A protein surface that mixes greasy side chains with polar ones poses a chemical problem: a binder must cover the first kind without stranding the second away from water. The site here, on a (2Fe-2S) ferredoxin domain-containing protein from Bellilinea, is such a mixture, spread over helices and loops. Every structure and binding outcome below is computed; nothing was measured.

The target sequence: MPDNPASPTAGFPVRRVYICGNGKCTDRPASQRVFEHLLSLIQAYHLDDFDAPARVKCQLAGCLDVCKNGATLVIQPDGIYYWNIDEKSVERIFFQHLLNNQPVEELMYRPKD

The starting binder, a 120-residue nanobody: QVQLQESGGGLVQAGGSLRLSCAASGSISRIYVTGWYRQAPGKEREQVAGIFSSGSTNYADSVKGRFTISRDNDTVYLQMNSLKPEDTAVYYCAAVIRLGPSKYDAGHYWGQGTQVTVSS

Co-folded model of the target and the binder:
């Protein structure tokens, strides 16, 4: 529930990771494994707690309009898309982007082409 | 077995400055991100500043230009300048910490808070 407009502006962004689970960019079991691995890291760091520094939530989502080699995911509100993601690379995104605020540029996908 | 300890709170005149410190101790392999939070009476707790181990920082709009977060080894500081009565609150630090060699042995931890009171 990212719609709490009464809350003051926080110092850290609350990040939501949407992982494509529709089967077009990769098979659904592959997307599920990426999601489960990311979720396990979020849970180990207790980053889904309301008051966690660098709070992160993740979910499987429908089409992200990136119908190419996946898995694919987007991190909001950053607006950054990643593609060709497996369990190892989602772990890189977790530690480098989500916990260290440094997007993993080599894994990024540009929506045009 | 991780403890965060705030210090540096107190009473200060409006327009004055205070420097808060947050020291972490215990079984710590890595600190990824530390934030400062505050809670005034009758209000919800809010994040005011944060710092990642990369050095990247964020600030709430209400404190930008007046507060500076910084880190020196395992201690995180909040320099508070141009203080206003509305900055009066209990200030807390919190951090995301890895405890040991397993990347799954981690969590987030809070200090007990330090009172900051800004008088007119």
């Amino acid at each position: 529930m990212p719609d709490n407009p009464a809350s003051p502006t926080a110092g850290f962004p609350v990040r939501r990771v949407y992982i494509c689970g529709n089967g077009k960019c990769t098979d659904r079991p592959a997307s599920q494994r990426v999601f489960e691995h990311l979720l396990s890291l979020i849970q180990a760091y207790h980053l889904d707690d309301f008051d966690a520094p660098a709070r992160v939530k993740c979910q499987l989502a429908g089409c992200l309009d990136v119908c190419k080699n996946g898995a694919t995911l987007v991190i909001q509100p950053d607006g950054i898309y990643y593609w060709n993601i497996d369990e190892k690379s989602v772990e890189r995104i977790f530690f480098q982007h989500l916990l260290n605020n440094q997007p993993v540029e080599e894994l990024m996908y540009r929506p045009k082409d | 077995q991780v403890q965060l300890q705030e210090s540096g709170g107190g009473l200060v005149q409006a327009g004055g400055s205070l420097r808060l410190s947050c020291a972490a101790s215990g079984s710590i392999s890595r600190i990824y991100v530390t934030g400062w939070y505050r809670q005034a009476p009758g209000k919800e707790r809010e994040q005011v500043a944060g710092i990642f181990s990369s050095g990247s920082t964020n600030y709430a709009d209400s404190v930008k230009g007046r507060f500076t977060i910084s880190r020196d080894n395992d201690t995180v500081y909040l320099q508070m300048n141009s203080l206003k009565p509305e900055d009066t609150a209990v200030y807390y630090c919190a951090a995301v910490i890895r405890l040991g060699p397993s990347k799954y042995d981690a969590g987030h931890y809070w200090g007990q808070g330090t009172q900051v009171t800004v008088s007119s």

Numbering runs sequentially along each chain, with no antibody scheme. All mutations are in the binder, and each candidate is compared with the parent, the best design so far.

Q: What happens with F52L in CDR2 and Y104W in CDR3?

A: The candidate is a much poorer predicted binder. The binder's F52 lies against target F12, A54, L99, N100 and N101, whereas leucine reaches only F12 and N101. W104 adds target H37 and S40 to tyrosine's L41 and A44. The lost coverage at 52 looks costly, but the mutations are not separated.

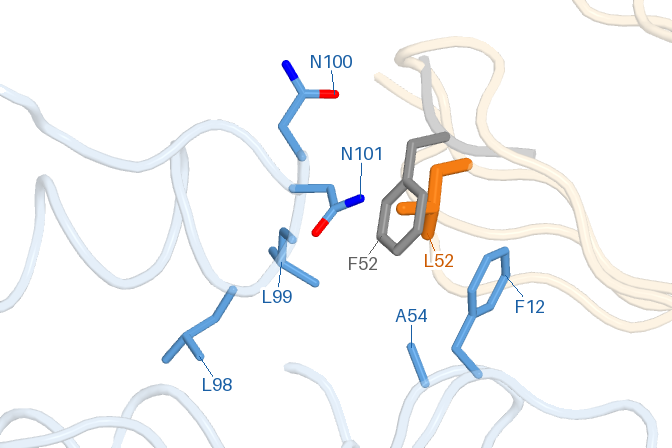
F52L near target F12, A54 and L99 to N101, with the old side chain gray, the new one orange and target residues blue. Each close-up shows one of several predicted models, with close polar atoms joined by dashes; some don't hold up in repeat predictions, and the text doesn't count them.

Q: How about R30K in CDR1 with F52G?

A: The pair is strongly disfavored by the calculation, which finds no reliable bound arrangement. The binder's R30 only grazes target N100, and lysine keeps its charge. Glycine removes a whole, well-surrounded ring, making it the likelier cause.

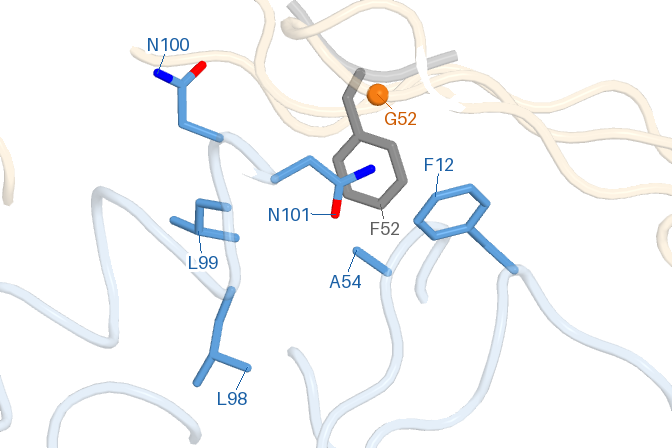
F52G beside target F12, A54 and L98 to N101.

Q: What do N58G in CDR2 and K103P in CDR3 do?

A: They give a better predicted binder, which becomes the parent. Glycine largely withdraws from target G11 and F12. Proline gives up lysine's salt bridge to target E91 but keeps the contact with F95 and the backbone hydrogen bond to Y45. The binder's Q47 also moves its hydrogen bond from the backbone of target F12 to that of P53. Proline may stiffen the loop usefully, though neither mutation can be credited alone.

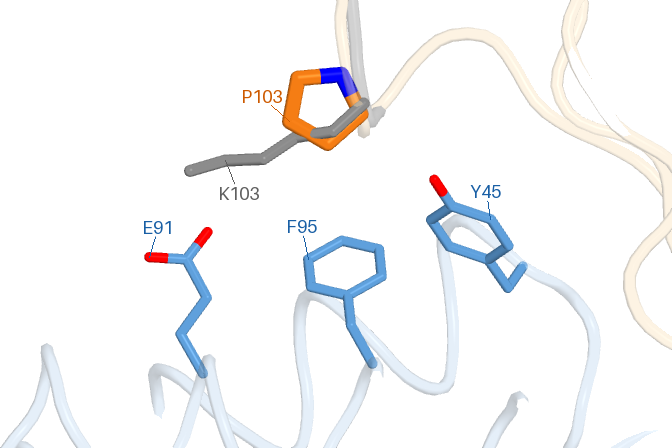
K103P with target Y45, E91 and F95.

Q: What is the effect of T34F in CDR1?

A: It is computed to be unfavorable. Threonine and phenylalanine both merely brush target P53, so the contacts do not explain the result.

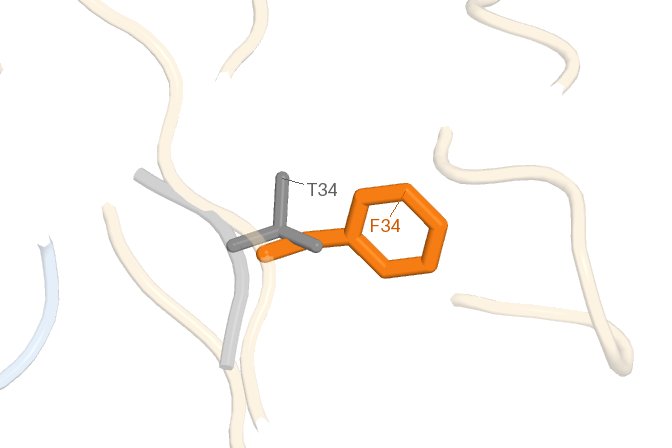
T34F, with no target residue close enough to be drawn.

Q: And T57A in CDR2?

A: This mutation is predicted to be neutral, and the parent stays. Either side chain only skims target F12, suggesting that threonine's hydroxyl contributes little.

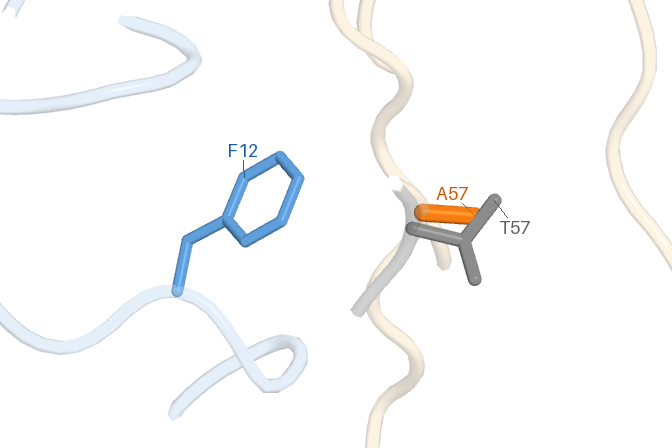
T57A near target F12.

Q: How does G58E fare with H108L in CDR3?

A: The predicted effect is negligible, so the pair is set aside. E58 settles against target F12 and P13, while the binder's F52 loses F12. L108 retains target H46, A52 and P53 but drops histidine's contact with D51 and hydrogen bond to D49. A neutral pair can hide opposing effects.

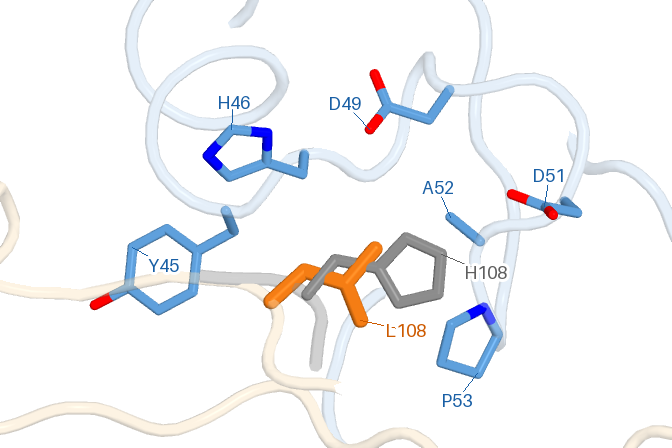
H108L among target H46, D49, D51, A52 and P53.

Q: What about A106E in CDR3?

A: It is predicted to be strongly deleterious, and no dependable complex emerges. The binder's alanine rests on target Y45, in a largely hydrophobic neighborhood. Glutamate probably brings too much bulk and a charge that is expensive to bury.

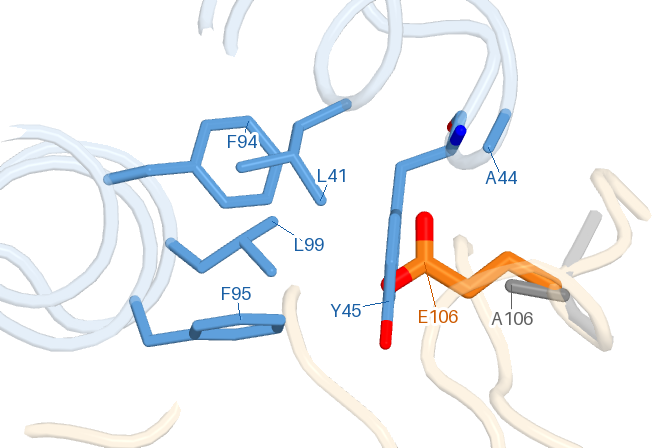
A106E laid onto the parent's pose, near target L41, A44, Y45, F95 and L99.

Q: What follows from V96L, also in CDR3?

A: The calculation disfavors it. Valine touches target Y45, L47 and P53; leucine keeps Y45 but trades the other two for L99. The binder's H108 also loses its hydrogen bond to target D49. Both side chains are hydrophobic, so shape appears to matter.

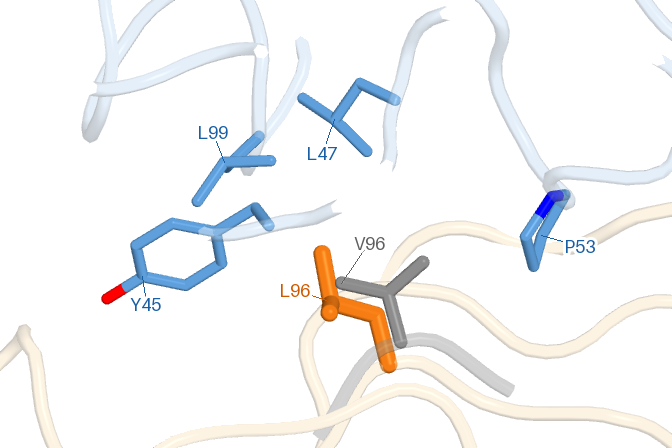
V96L with target Y45, L47, P53 and L99.

Q: What does H108L do alone?

A: The predicted effect is positive, and this candidate becomes the parent. Leucine keeps target H46 and P53 while releasing D49, D51 and A52, and the binder's framework Y37 now meets P53. Nonpolar packing around that proline may be worth more than an exposed hydrogen bond. By inference, G58E offset this benefit earlier.

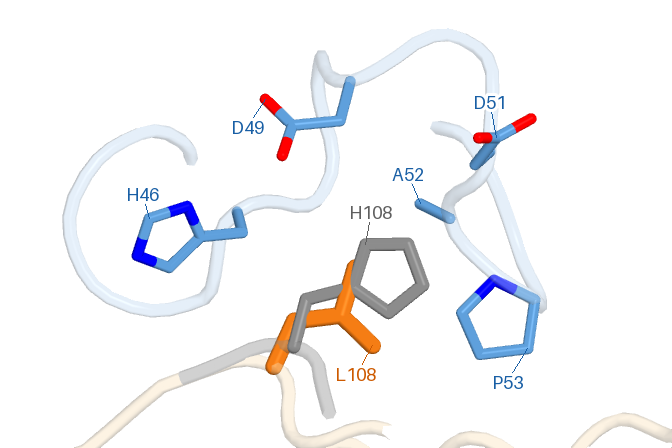
H108L beside target H46, D49, D51, A52 and P53.

Q: How do Y32L in CDR1 and Y104W combine?

A: They make a poorer predicted binder. Y32 spans target Y45, F95 and L99, and leucine misses F95. W104 reaches target H37 but forfeits the hydrogen bond that tyrosine makes to S40 in this parent. Either loss could be responsible.

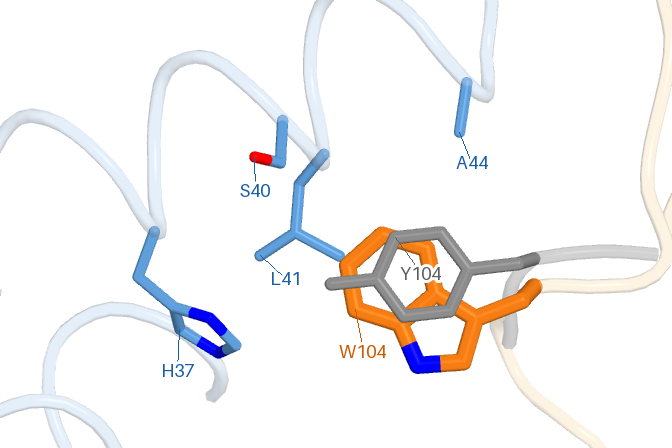
Y104W against target H37, S40, L41 and A44.

Q: What comes of F52Q?

A: It is computed to be highly unfavorable, with no trustworthy binding geometry. Glutamine could in principle pair with target N100 or N101, but it is a flexible, polar substitute for a ring lying against F12, A54 and L99. This single mutation shows that position 52 matters in its own right.

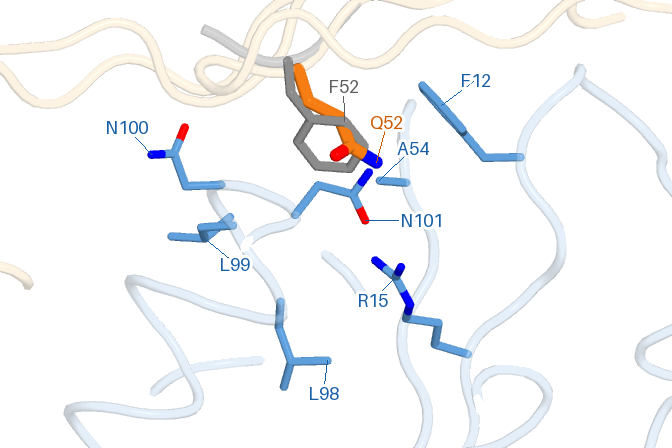
F52Q laid onto the parent's pose, near target F12, A54 and L99 to N101.

Q: What about G35V in CDR1 with G107Y in CDR3?

A: The predicted effect is strongly negative. V35 presses on target P53, which glycine hardly reached, while the binder's Y37 and Q47 lose their hold on it. G107 lightly touches target A44 and H46, but tyrosine finds no lasting partner. Either glycine may be needed for space or backbone shape.

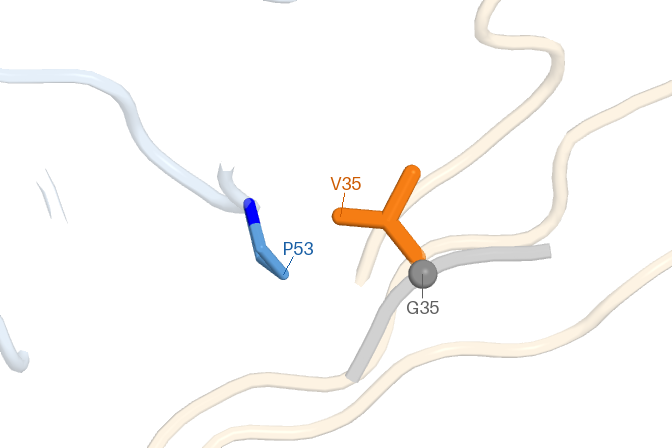
G35V next to target P53.

Q: How does S56T in CDR2 compare?

A: The calculation has no real preference, and serine stays. Both residues contact target N101 and hydrogen-bond to it, consistent with their shared hydroxyl doing the work.

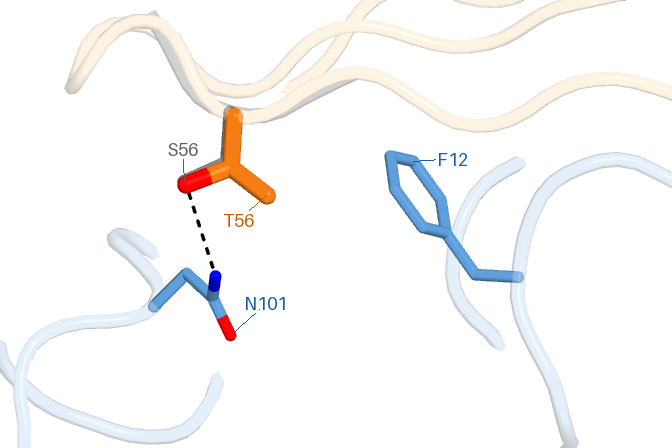
S56T with target F12 and N101.

Q: And I97A in CDR3?

A: Predicted binding is about unchanged, so the mutation is not kept. Isoleucine has no consistent target contact, and alanine just grazes target Y45, so the interface has little to lose.

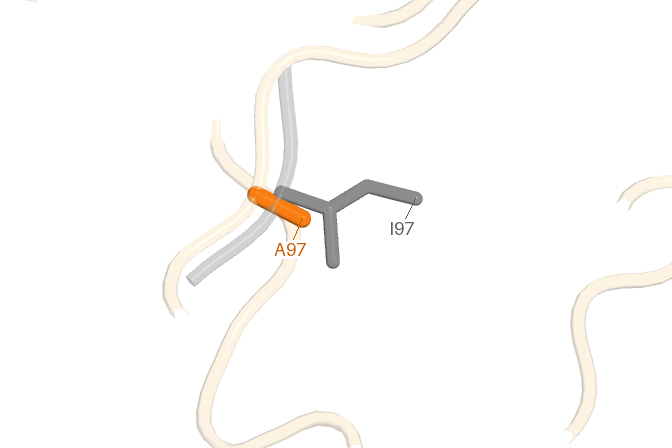
I97A, with no target residue within drawing range.

Q: What do G50N and Y59H do in CDR2?

A: Together they are predicted to be neutral, leaving the parent in place. N50 turns a faint contact with target F12 into a firm one and hydrogen-bonds to the P53 backbone. Position 59 remains peripheral, near target G11. Extra contacts do not guarantee a predicted gain.

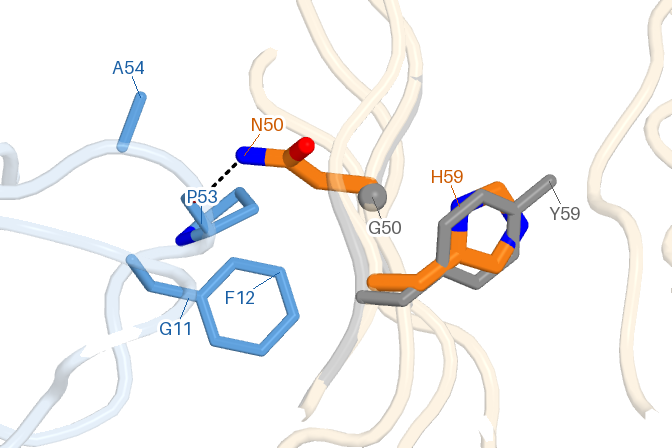
G50N and Y59H near target G11, F12, P53 and A54.

Q: What is the outcome of G107R?

A: This candidate is a far poorer predicted binder. Arginine only brushes target H46, while the binder's V96 loses target L47 and its Y104 loses the hydrogen bond to S40. Along with the tyrosine candidate, this suggests that a large side chain here disturbs how CDR3 sits.

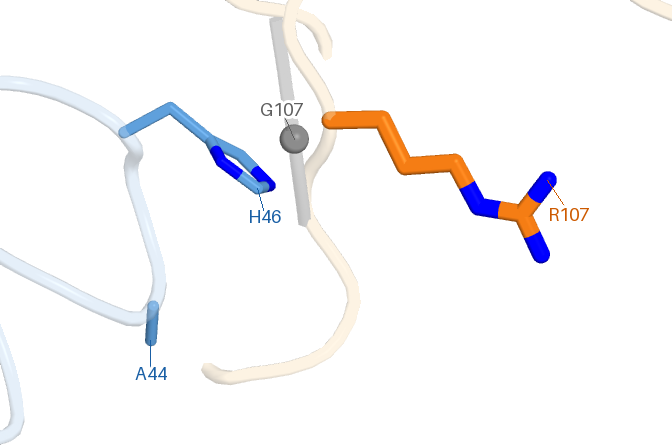
G107R near target A44 and H46.

Q: How does F52Y fare?

A: It is computed to be neutral and is not carried forward. Tyrosine preserves phenylalanine's contacts and adds a hydrogen bond to target R15. Since the leucine, glycine and glutamine candidates all fared badly, the aromatic ring seems to be what counts.

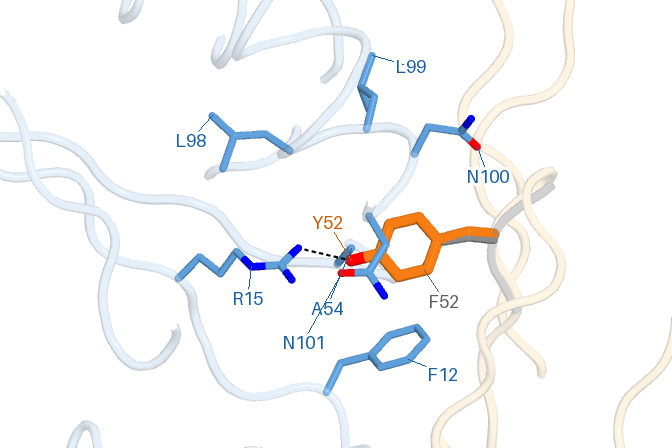
F52Y among target F12, R15, A54 and L99 to N101.

Q: What happens with Y32N and T57L?

A: The pair is disfavored by the calculation. N32 keeps target L99 but loses Y45 and F95, and the binder's Y37 and Q47 slip off target P53. L57 stays marginal to target F12. The missing ring at 32 is the likelier cause, though it is not tested alone.

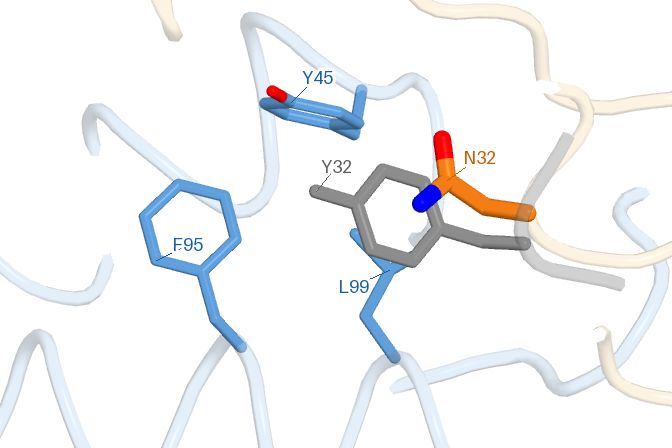
Y32N with target Y45, F95 and L99.

Q: And G50L?

A: The predicted effect is essentially nil, so glycine remains. Leucine leans on target F12, while the binder's Y37 loses target P53, perhaps an even trade.

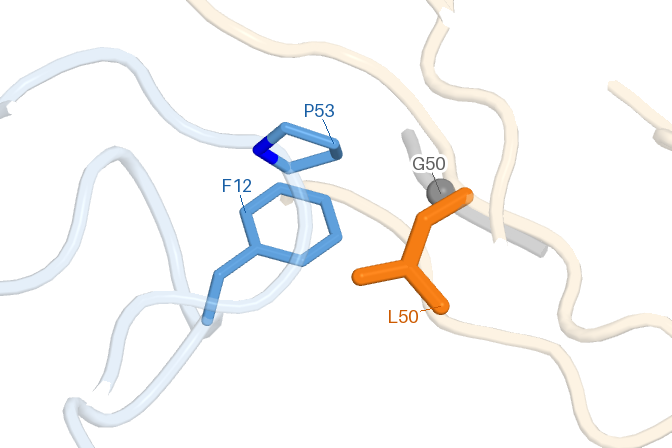
G50L near target F12 and P53.

The best design overall carries N58G, K103P and H108L, and is a much better predicted binder than the start, with a confidently modelled interface.

Its sequence: QVQLQESGGGLVQAGGSLRLSCAASGSISRIYVTGWYRQAPGKEREQVAGIFSSGSTGYADSVKGRFTISRDNDTVYLQMNSLKPEDTAVYYCAAVIRLGPSPYDAGLYWGQGTQVTVSS

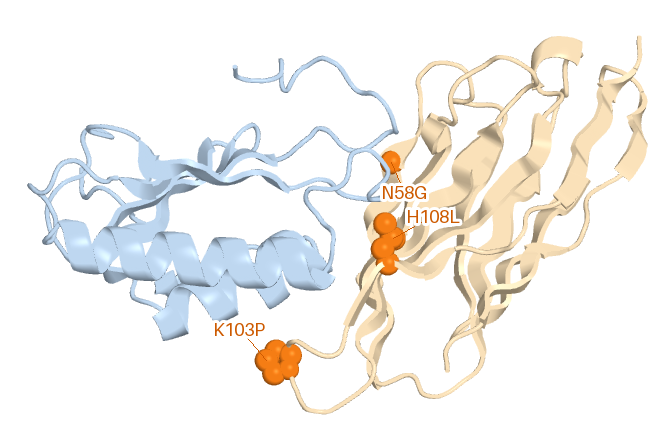
The final complex, with the target pale blue, the binder pale orange and side chains that differ from the start as orange spheres.

What does this target want? The predictions favor an aromatic ring at binder position 52, over target F12, A54 and L99, and probably tyrosine at 32, against target Y45, F95 and L99. Around target Y45 and P53 they favor well-fitted nonpolar side chains in the binder: valine at 96, alanine at 106 and leucine at 108. Proline at 103 and glycine at 58 are favored as a pair.

Polar contacts complete the modelled interface. The binder's S53, S54 and S56 hydrogen-bond to target N100 or N101, its Y104 to target S40, and its Q47 to the target's P53 backbone, while its Y37 and R45 engage target D51. Binder positions 50, 57 and 97 appear tolerant.

The calculations argue against losing the ring at binder position 52, placing glutamate at 106, or adding bulk at 34, 96 or 107. Throughout, they favor a good fit to the hydrophobic patches over simply adding hydrogen bonds.